# Mutating a nanobody against ADP-ribosyl-(dinitrogen reductase) hydrolase

The target is ADP-ribosyl-(dinitrogen reductase) hydrolase, or possibly one domain of it.

Target sequence: MAQSATPNLQISPSVQQKLAGKKPPVKQDEILQCFANREGKFLLDTREDHKSDPPTRWFIAETNFGRKLKIAFIPRGAVVTIRTAYDPNDDELRIYNKHGMQTN

Starting nanobody, numbered sequentially along the chain: EVQLVESGGGLVQPGRSLTLSCAASGFTVSGDTMGWYRQAPGKQRELVALIMGRTPMYADSVKGRFTISRDNAKNSIYLQMNSLRPEDTALYYCAKRNPSSTGPTGSERLYWGQGTQVTVSS

Modelled complex:
């Protein structure tokens, strides 16, 4: 197998189980669709109890079928590691519309 | 005006390879997330691959067989399709997001090309 065939989107087995336990479950293809459909910025998760190195980033976008998901991930060079993904609540939507949809 | 022109489709036998090209104008491909979608008859259009910065991502159905790439000098993206199967038969589209939209809007979410047909058949 050539090295160029290695996936750059990584979801660990434990995160895969967490995503399968969401209601409704979150599929990897839905996460991919959210990256493709992103209209806003990636925001940093600066909460003290969620600090990481590199910092966790997040955004909200829609799947191709209109499901809105919050995606949290850690970028490391060309690799994206998924921390979680789920249907956002109204507060998270409001925060993202306020801070993530602004043009610099 | 944003334009996307797909080419490189054709009729090929199972197990063969094909390279699709997407020539872009009206924007620079280097500054955008771009992707390949496909639509088989009677089915919804589905995302096949995307490239975000230097990070390619693939649908599970094509992972390990397809490779997306970007050539900034030619303002183009490509899809190398290896080990083609009959279920890969579809109209393949190049697409980009409109990053200036405020919130989701149906008509402004994606720009599409006219597509290039790939048919994998004996």
């Amino acid at each position: 197998m050539a090295q160029s065939a290695t996936p750059n989107l990584q979801i660990s087995p434990s995160v895969q189980q967490k995503l399968a336990g969401k209601k409704p479950p979150v599929k990897q293809d839905e996460i991919l669709q959210c990256f493709a459909n992103r209209e806003g910025k990636f925001l940093l998760d600066t909460r003290e109890d969620h600090k990481s190195d590199p910092p966790t980033r997040w955004f909200i976008a829609e799947t191709n079928f209109g499901r809105k998901l919050k995606i949290a991930f850690i970028p490391r060079g060309a690799v994206v590691t998924i921390r979680t993904a789920y249907d956002p609540n109204d507060d998270e939507l409001r925060i993202y519309n306020k801070h993530g949809m602004q043009t610099n | 005006e944003v334009q996307l022109v797909e080419s490189g489709g054709g009729l090929v036998q199972p197990g063969r390879s094909l390279t699709l090209s997407c020539a872009a104008s009206g924007f620079t491909v280097s500054g955008d997330t771009m992707g390949w979608y496909r639509q088989a008859p009677g089915k919804q259009r589905e995302l096949v691959a995307l490239i975000m910065g230097r990070t390619p991502m693939y649908a599970d159905s094509v992972k390990g067989r397809f490779t997306i790439s970007r050539d900034n000098a030619k303002n183009s993206i490509y899809l190398q399709m290896n080990s083609l199967r009959p279920e890969d038969t579809a109209l393949y589209y190049c697409a980009k997001r409109n990053p200036s939209s405020t919130g989701p809007t149906g008509s402004e979410r994606l720009y599409w090309g006219q597509g290039t047909q790939v048919t994998v058949s004996s």

Every structure and every effect on binding described here was predicted by computation, and none was measured.

## Round 1: M52F

Met52, in the nanobody's CDR2, rested against the target's Phe35 and Phe42. Changing it to phenylalanine gave a poorer predicted binder, so the starting design remained the baseline, the best design so far. The variant could not be placed on the target with confidence. Adding a ring beside other rings can look attractive, but a rigid phenylalanine probably could not follow the contour that flexible methionine fitted.

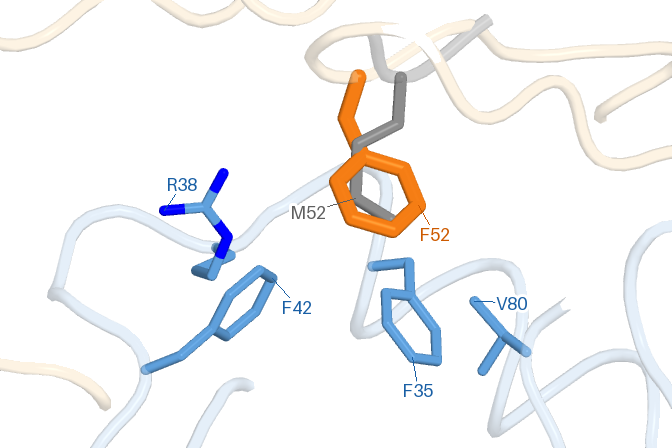
M52F, with the old side chain in gray, the new one in orange, and target residues Phe35, Arg38, Phe42 and Val80 in blue. Only one of the repeated predictions is pictured each time, with dashes for its possible hydrogen bonds; the description keeps to bonds found in a majority of the models.

## Round 2: L50D

Leu50 of CDR2 lay against Phe35 and Ala36 on a target helix. With aspartate in its place the design ranked lower, and leucine was kept. No reliable binding arrangement emerged. A likely cause is that a carboxylate must shed water to enter a hydrophobic patch, where it finds no partner to repay that cost.

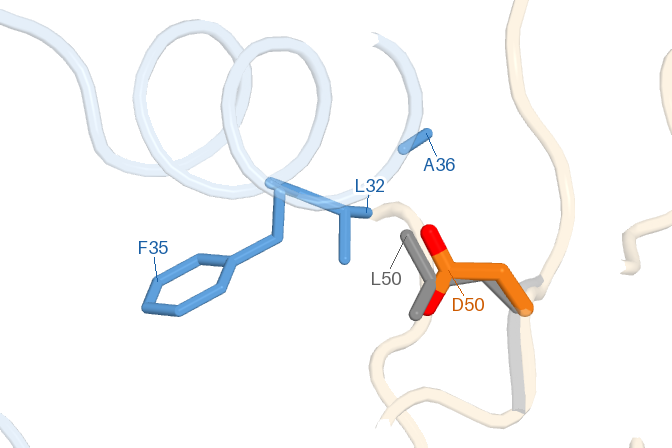
L50D overlaid on the baseline's pose, with target Leu32, Phe35 and Ala36.

## Round 3: T55G

This mutation removed the side chain of CDR2's Thr55, which touched Ala78 in a target loop. It was predicted to diminish binding and was dropped. The variant's position on the target was uncertain. Glycine offers no side chain for packing and loosens the backbone, and either effect could have mattered.

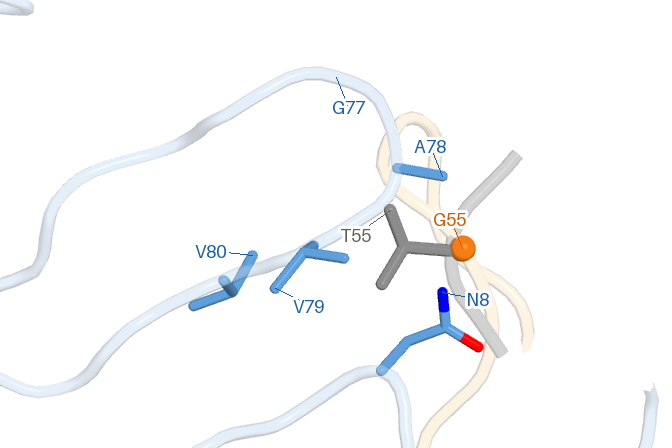
T55G superimposed on the baseline's pose, near target Asn8, Gly77, Ala78, Val79 and Val80.

## Round 4: Y58P

Tyr58 in CDR2, which only grazed the target's Leu32, became proline. The modelled interface deteriorated, leaving the baseline as it was. There was no trustworthy complex to inspect, but the backbone is a reasonable suspect. Proline restricts the chain and lacks an amide hydrogen, so it may have displaced the nanobody's neighbouring Met57 from its hydrophobic contacts.

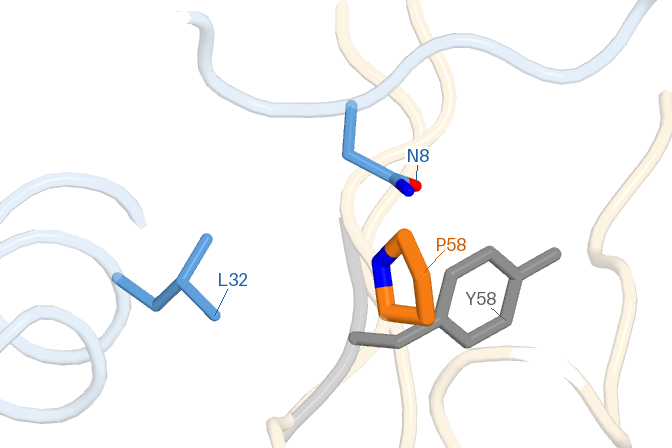
Y58P with target residues Asn8 and Leu32.

## Round 5: M52L

Leucine was next to replace the nanobody's Met52, the partner of target Phe35 and Phe42. This variant ranked lower than the baseline and was set aside. Its docking was too uncertain to read contacts from. Since leucine and phenylalanine are both hydrophobic, the site seems to select for shape as well, favouring methionine's slim, unbranched chain.

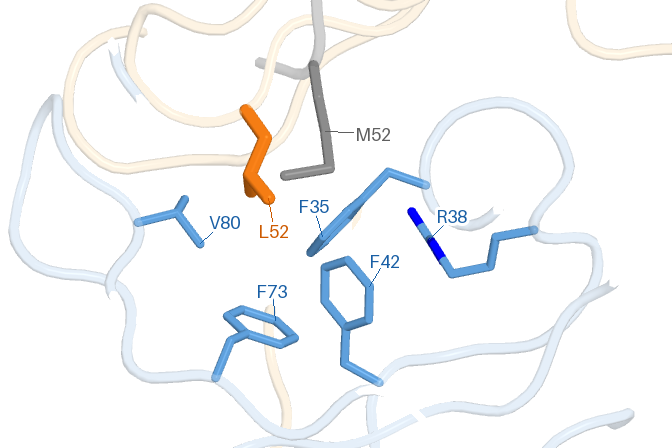
M52L among target Phe35, Arg38, Phe42, Phe73 and Val80.

## Round 6: R97Y

In CDR3, Arg97 leaned on the target's Glu39 and formed a salt bridge with it. A tyrosine here made a poorer predicted binder, so arginine stayed. The prediction did not settle on a convincing complex. Tyrosine cannot supply a positive charge for the glutamate, and its stiff ring may also have fitted badly.

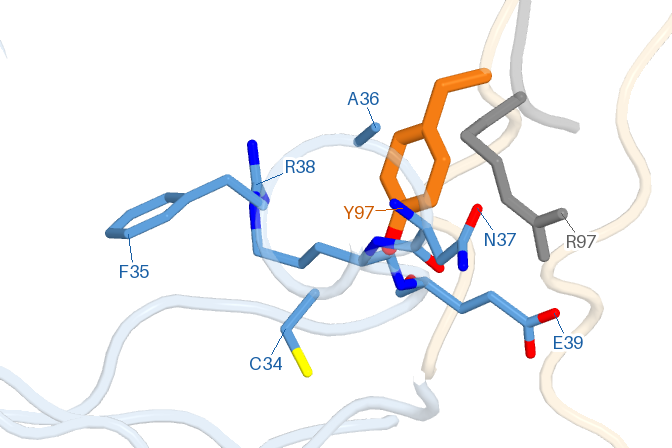
R97Y laid onto the baseline's pose, beside the target stretch from Cys34 to Glu39.

## Round 7: L110K

Leu110 of CDR3 had no consistent contact with the target and was mutated to lysine. The modelled interface improved, and L110K became part of the baseline. Lys110 formed a hydrogen bond to Asn37, a helical residue of the target. Its long chain and polar tip apparently let it use a partner to which leucine's side chain could offer no such bond.

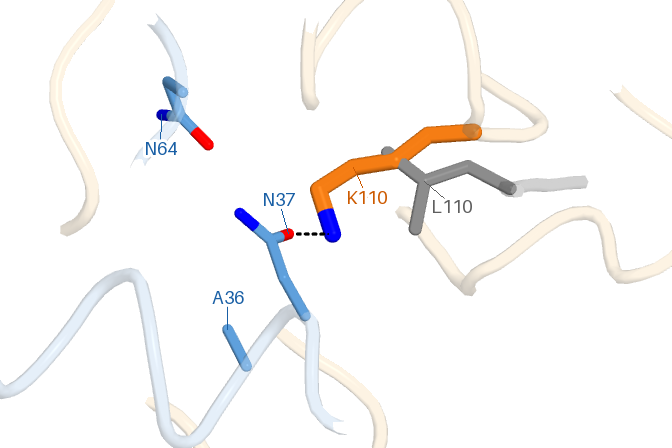
L110K with target Ala36, Asn37 and Asn64.

## Round 8: L50Y

In the new baseline, the nanobody's Leu50 sat against target Leu32, Phe35 and Ala36. Substituting tyrosine was predicted to diminish binding, and the mutation was not kept. No dependable placement was found for the variant. The space against this helix probably suits a compact nonpolar side chain, with too little room for a ring and its hydroxyl.

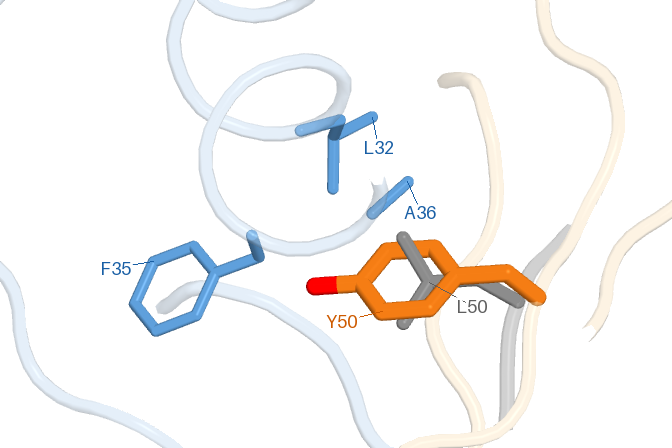
L50Y next to target Leu32, Phe35 and Ala36.

## Round 9: S107L

Ser107 in CDR3, in only glancing contact with the target's loop residue Asn64, was changed to leucine. The result was a far better predicted binder and became the baseline.

Leu107 now packed against Asn64. Elsewhere on the nanobody, Lys110 gained a hydrogen bond to the backbone of target Ala36, while Leu50 lost its contact with target Phe35. Even a polar residue such as asparagine offers a surface to rest on, and the larger leucine may have filled a gap there and steadied CDR3 against the target.

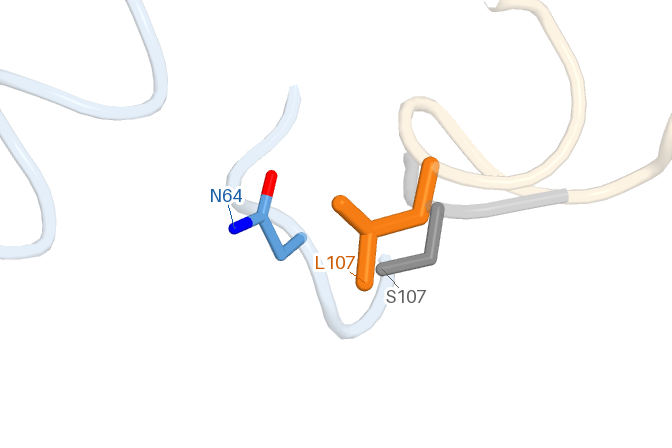
S107L beside the target's Asn64.

## Round 10: M57F

Met57 of CDR2 nestled among the target's Leu9, Leu32, Phe35 and Val80, a hydrophobic cluster drawn from loop, helix and strand. With phenylalanine there, the design ranked far lower, and methionine was retained.

Phe57 still reached Leu9, Leu32 and Val80, but not Phe35. The nanobody's Leu50 exchanged its contact with target Leu32 for one with Phe35, and framework Leu47 lost touch with target Gln33. These shifts suggest that accommodating the ring changed how the nanobody sat on the helix.

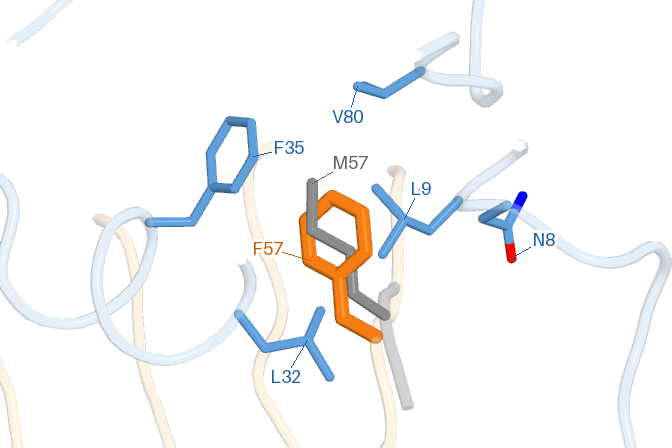
M57F among target Asn8, Leu9, Leu32, Phe35 and Val80.

## Round 11: T55E

By now the nanobody's Thr55 both touched target Ala78 and hydrogen-bonded to its backbone. When it became glutamate, the modelled interface deteriorated sharply, and the baseline stood. The variant had no well-defined binding mode. Together with the glycine result, this hints that the site needs some side-chain bulk but cannot house a long, charged group.

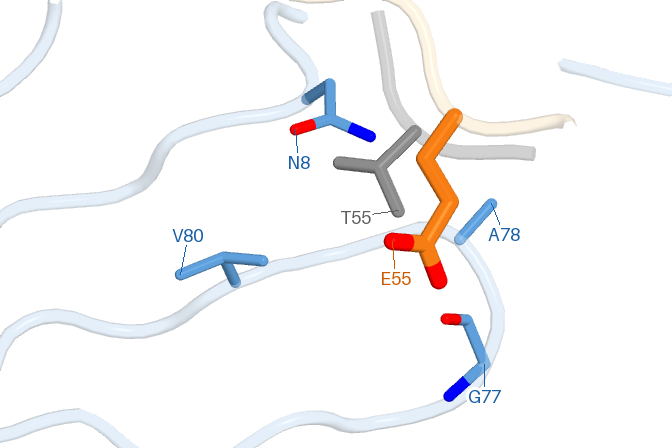
T55E with target Asn8, Gly77, Ala78 and Val80.

## Round 12: L50R

Arginine replaced the nanobody's Leu50, which at this stage contacted target Leu32 and Ala36. The variant was a far poorer predicted binder and was discarded. It could not be docked with any certainty. Aspartate, tyrosine and arginine had all fallen short of leucine, as would be expected of a snug, nonpolar site that tolerates neither charge nor extra bulk.

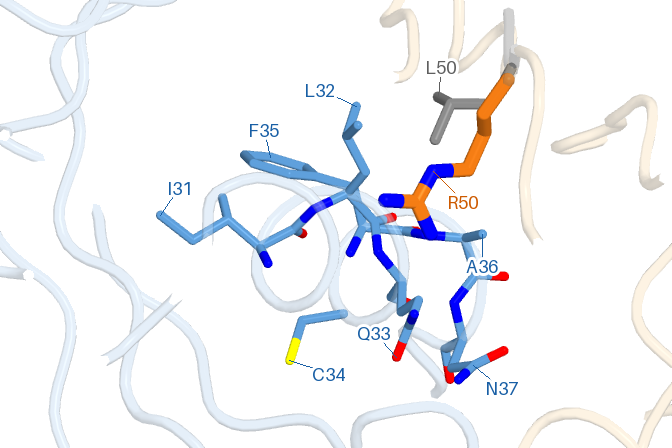
L50R overlaid on the baseline's pose, along target residues Ile31 to Asn37.

## Round 13: P104H

Pro104 in CDR3, which just brushed the target's Glu62, was mutated to histidine. The design ranked about level with the baseline, which kept its proline. His104 made the same faint contact with Glu62. This position probably lay too far out on the rim for either side chain to matter much.

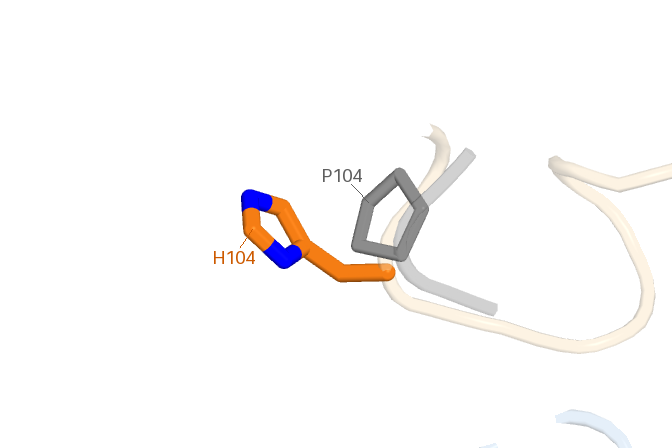
P104H, with no target residue near enough to be drawn.

## Round 14: G106P

Gly106 of CDR3 skimmed the target's Asn37 and Glu62. Replacing it with proline was predicted to boost binding, and G106P joined the baseline. Pro106 made firmer contact with both residues. Its ring added packing surface and may also have held the loop closer to its bound shape. The contrast with Y58P suggests how much the value of a proline depends on the local backbone.

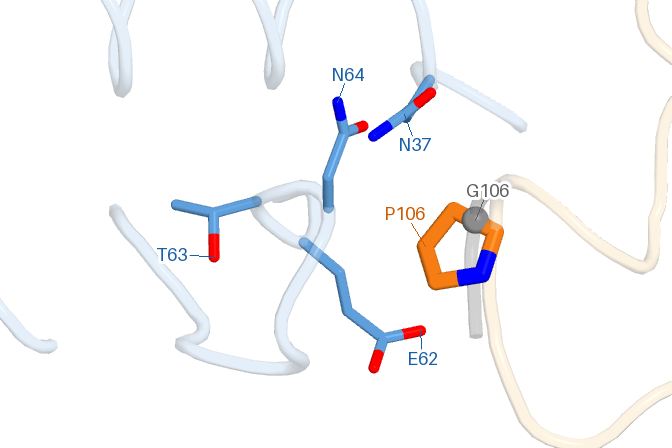
G106P with target Asn37, Glu62, Thr63 and Asn64.

## Round 15: R54E

This mutation reversed the charge of CDR2's Arg54, which had only marginal contact with target Asn8 and Ala78. Predicted binding was essentially unchanged, and the mutation was not carried forward. Glu54 retained just a light touch on Ala78. Neither side chain formed a salt bridge with the target, which may be why the sign of the charge counted for so little.

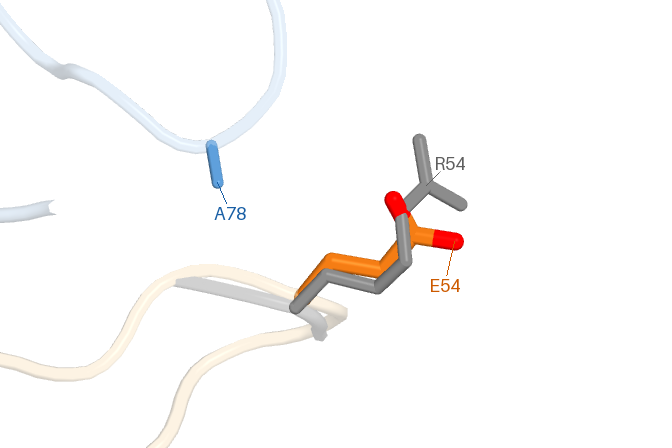
R54E near the target's Ala78.

## Round 16: M57I

The nanobody's Met57, still surrounded by target Leu9, Leu32, Phe35 and Val80, was changed to isoleucine. The modelled interface deteriorated greatly, so methionine stayed. Ile57 held on to Leu9, Leu32 and Phe35 but missed Val80. The nanobody also lost Leu47's contact with target Gln33 and Thr55's hydrogen bond to target Ala78. Like phenylalanine, isoleucine covered only part of the cluster, suggesting that spanning it takes both reach and flexibility.

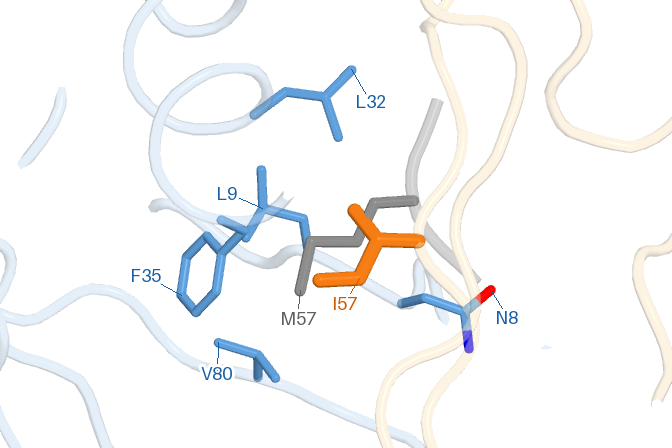
M57I with target Asn8, Leu9, Leu32, Phe35 and Val80.

## Round 17: T55V

Valine took the place of the nanobody's Thr55, which lay against target Ala78 and hydrogen-bonded to its backbone. The variant was about as good a predicted binder as the baseline, and threonine remained. Val55 lacked the hydrogen bond but touched target Val80 as well as Ala78. The added packing may have offset the loss, or the bond may have been worth little. Either way, a small branched shape seems to be what glycine and glutamate lacked.

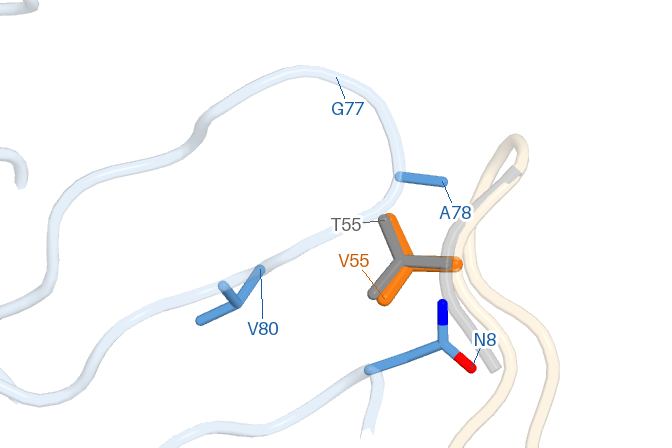
T55V beside target Asn8, Gly77, Ala78 and Val80.

## Round 18: M57R

Arginine was substituted for CDR2's Met57, in its niche among target Leu9, Leu32, Phe35 and Val80. This was predicted to diminish binding severely, and the baseline was unchanged. No credible complex came out of the prediction. Arginine is long and flexible, but it would presumably have buried a charge among hydrophobic side chains.

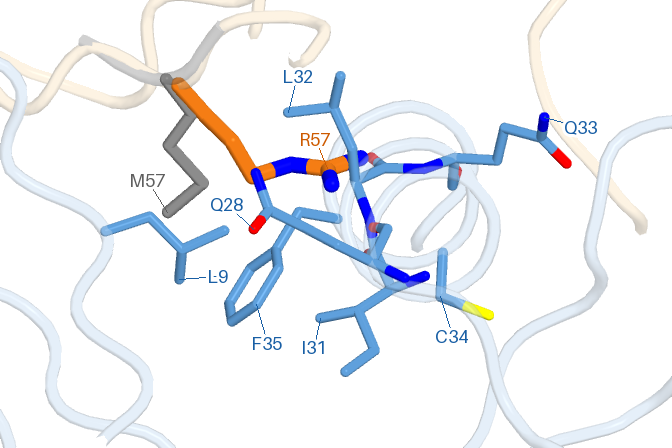
M57R superimposed on the baseline's pose, with target residues including Leu9, Gln28, Leu32 and Phe35.

## Round 19: T33I

Thr33 in CDR1, lightly touching the target's Phe35, Ala36 and Arg38, became isoleucine. The design ranked lower, and the mutation was left out. Ile33 made the same slight contacts, so they do not explain the result.

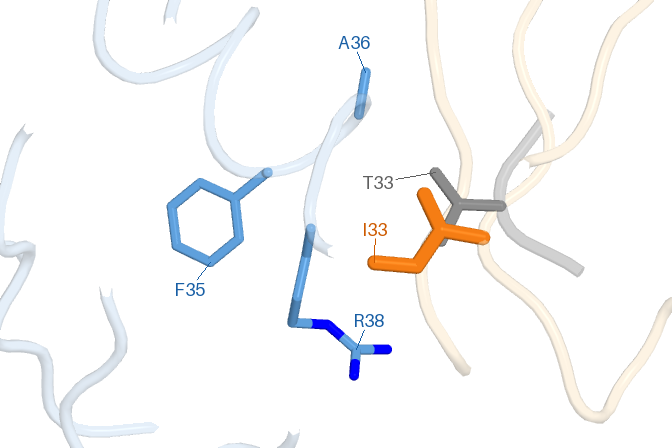
T33I near target Phe35, Ala36 and Arg38.

## The best design

The best design was the baseline from round 14, carrying G106P, S107L and L110K, all in CDR3. It ranked far higher than the starting nanobody, and its interface was predicted with confidence.

Final sequence: EVQLVESGGGLVQPGRSLTLSCAASGFTVSGDTMGWYRQAPGKQRELVALIMGRTPMYADSVKGRFTISRDNAKNSIYLQMNSLRPEDTALYYCAKRNPSSTGPTPLERKYWGQGTQVTVSS

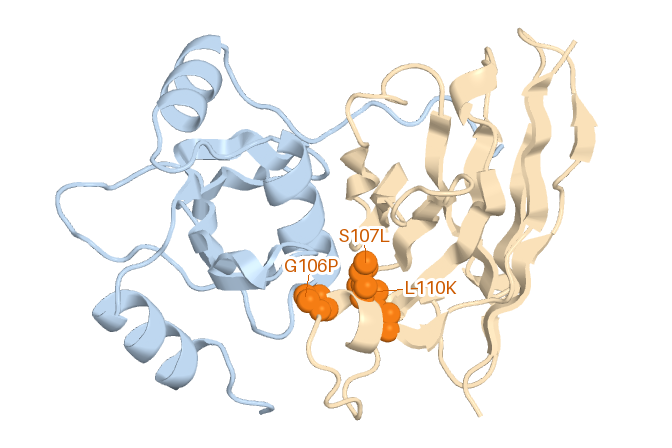
The final complex, with the target in pale blue, the nanobody in pale orange, and the side chains changed by G106P, S107L and L110K as orange spheres.

## What this target wants from a binder

The predictions favour a closely fitted hydrophobic core over the target's Leu32, Phe35 and Ala36, extending to Leu9, Phe42 and Val80. The nanobody supplied it through Leu50, Met52 and Met57 in CDR2, alongside framework Leu47. Position 50 did best with a compact aliphatic side chain, and positions 52 and 57 with flexible, unbranched methionine. Beside target Ala78, position 55 suited a small branched residue, either threonine or valine.

In CDR3, the predictions favour proline at 106 against target Asn37 and Glu62, leucine at 107 against target Asn64, and lysine at 110 donating hydrogen bonds to target Asn37 and the Ala36 backbone. Positive side chains appear to suit the acidic residues nearby. In the final model, the nanobody's Arg97 lay against target Glu39, while its Arg109, which was never varied, formed salt bridges with target Glu39 and Glu62.

The predictions argue against charge at nanobody positions 50, 55 and 57, aromatic rings at 50, 52 and 57, and branched substitutes for either methionine. They also disfavour glycine at 55, proline at 58, tyrosine at 97 and isoleucine at 33, whereas positions 54 and 104 tolerated the mutations tried. Overall, they favour preserving the shape of the CDR2 core and bringing CDR3 into closer contact around the target's Asn37, Glu62 and Asn64.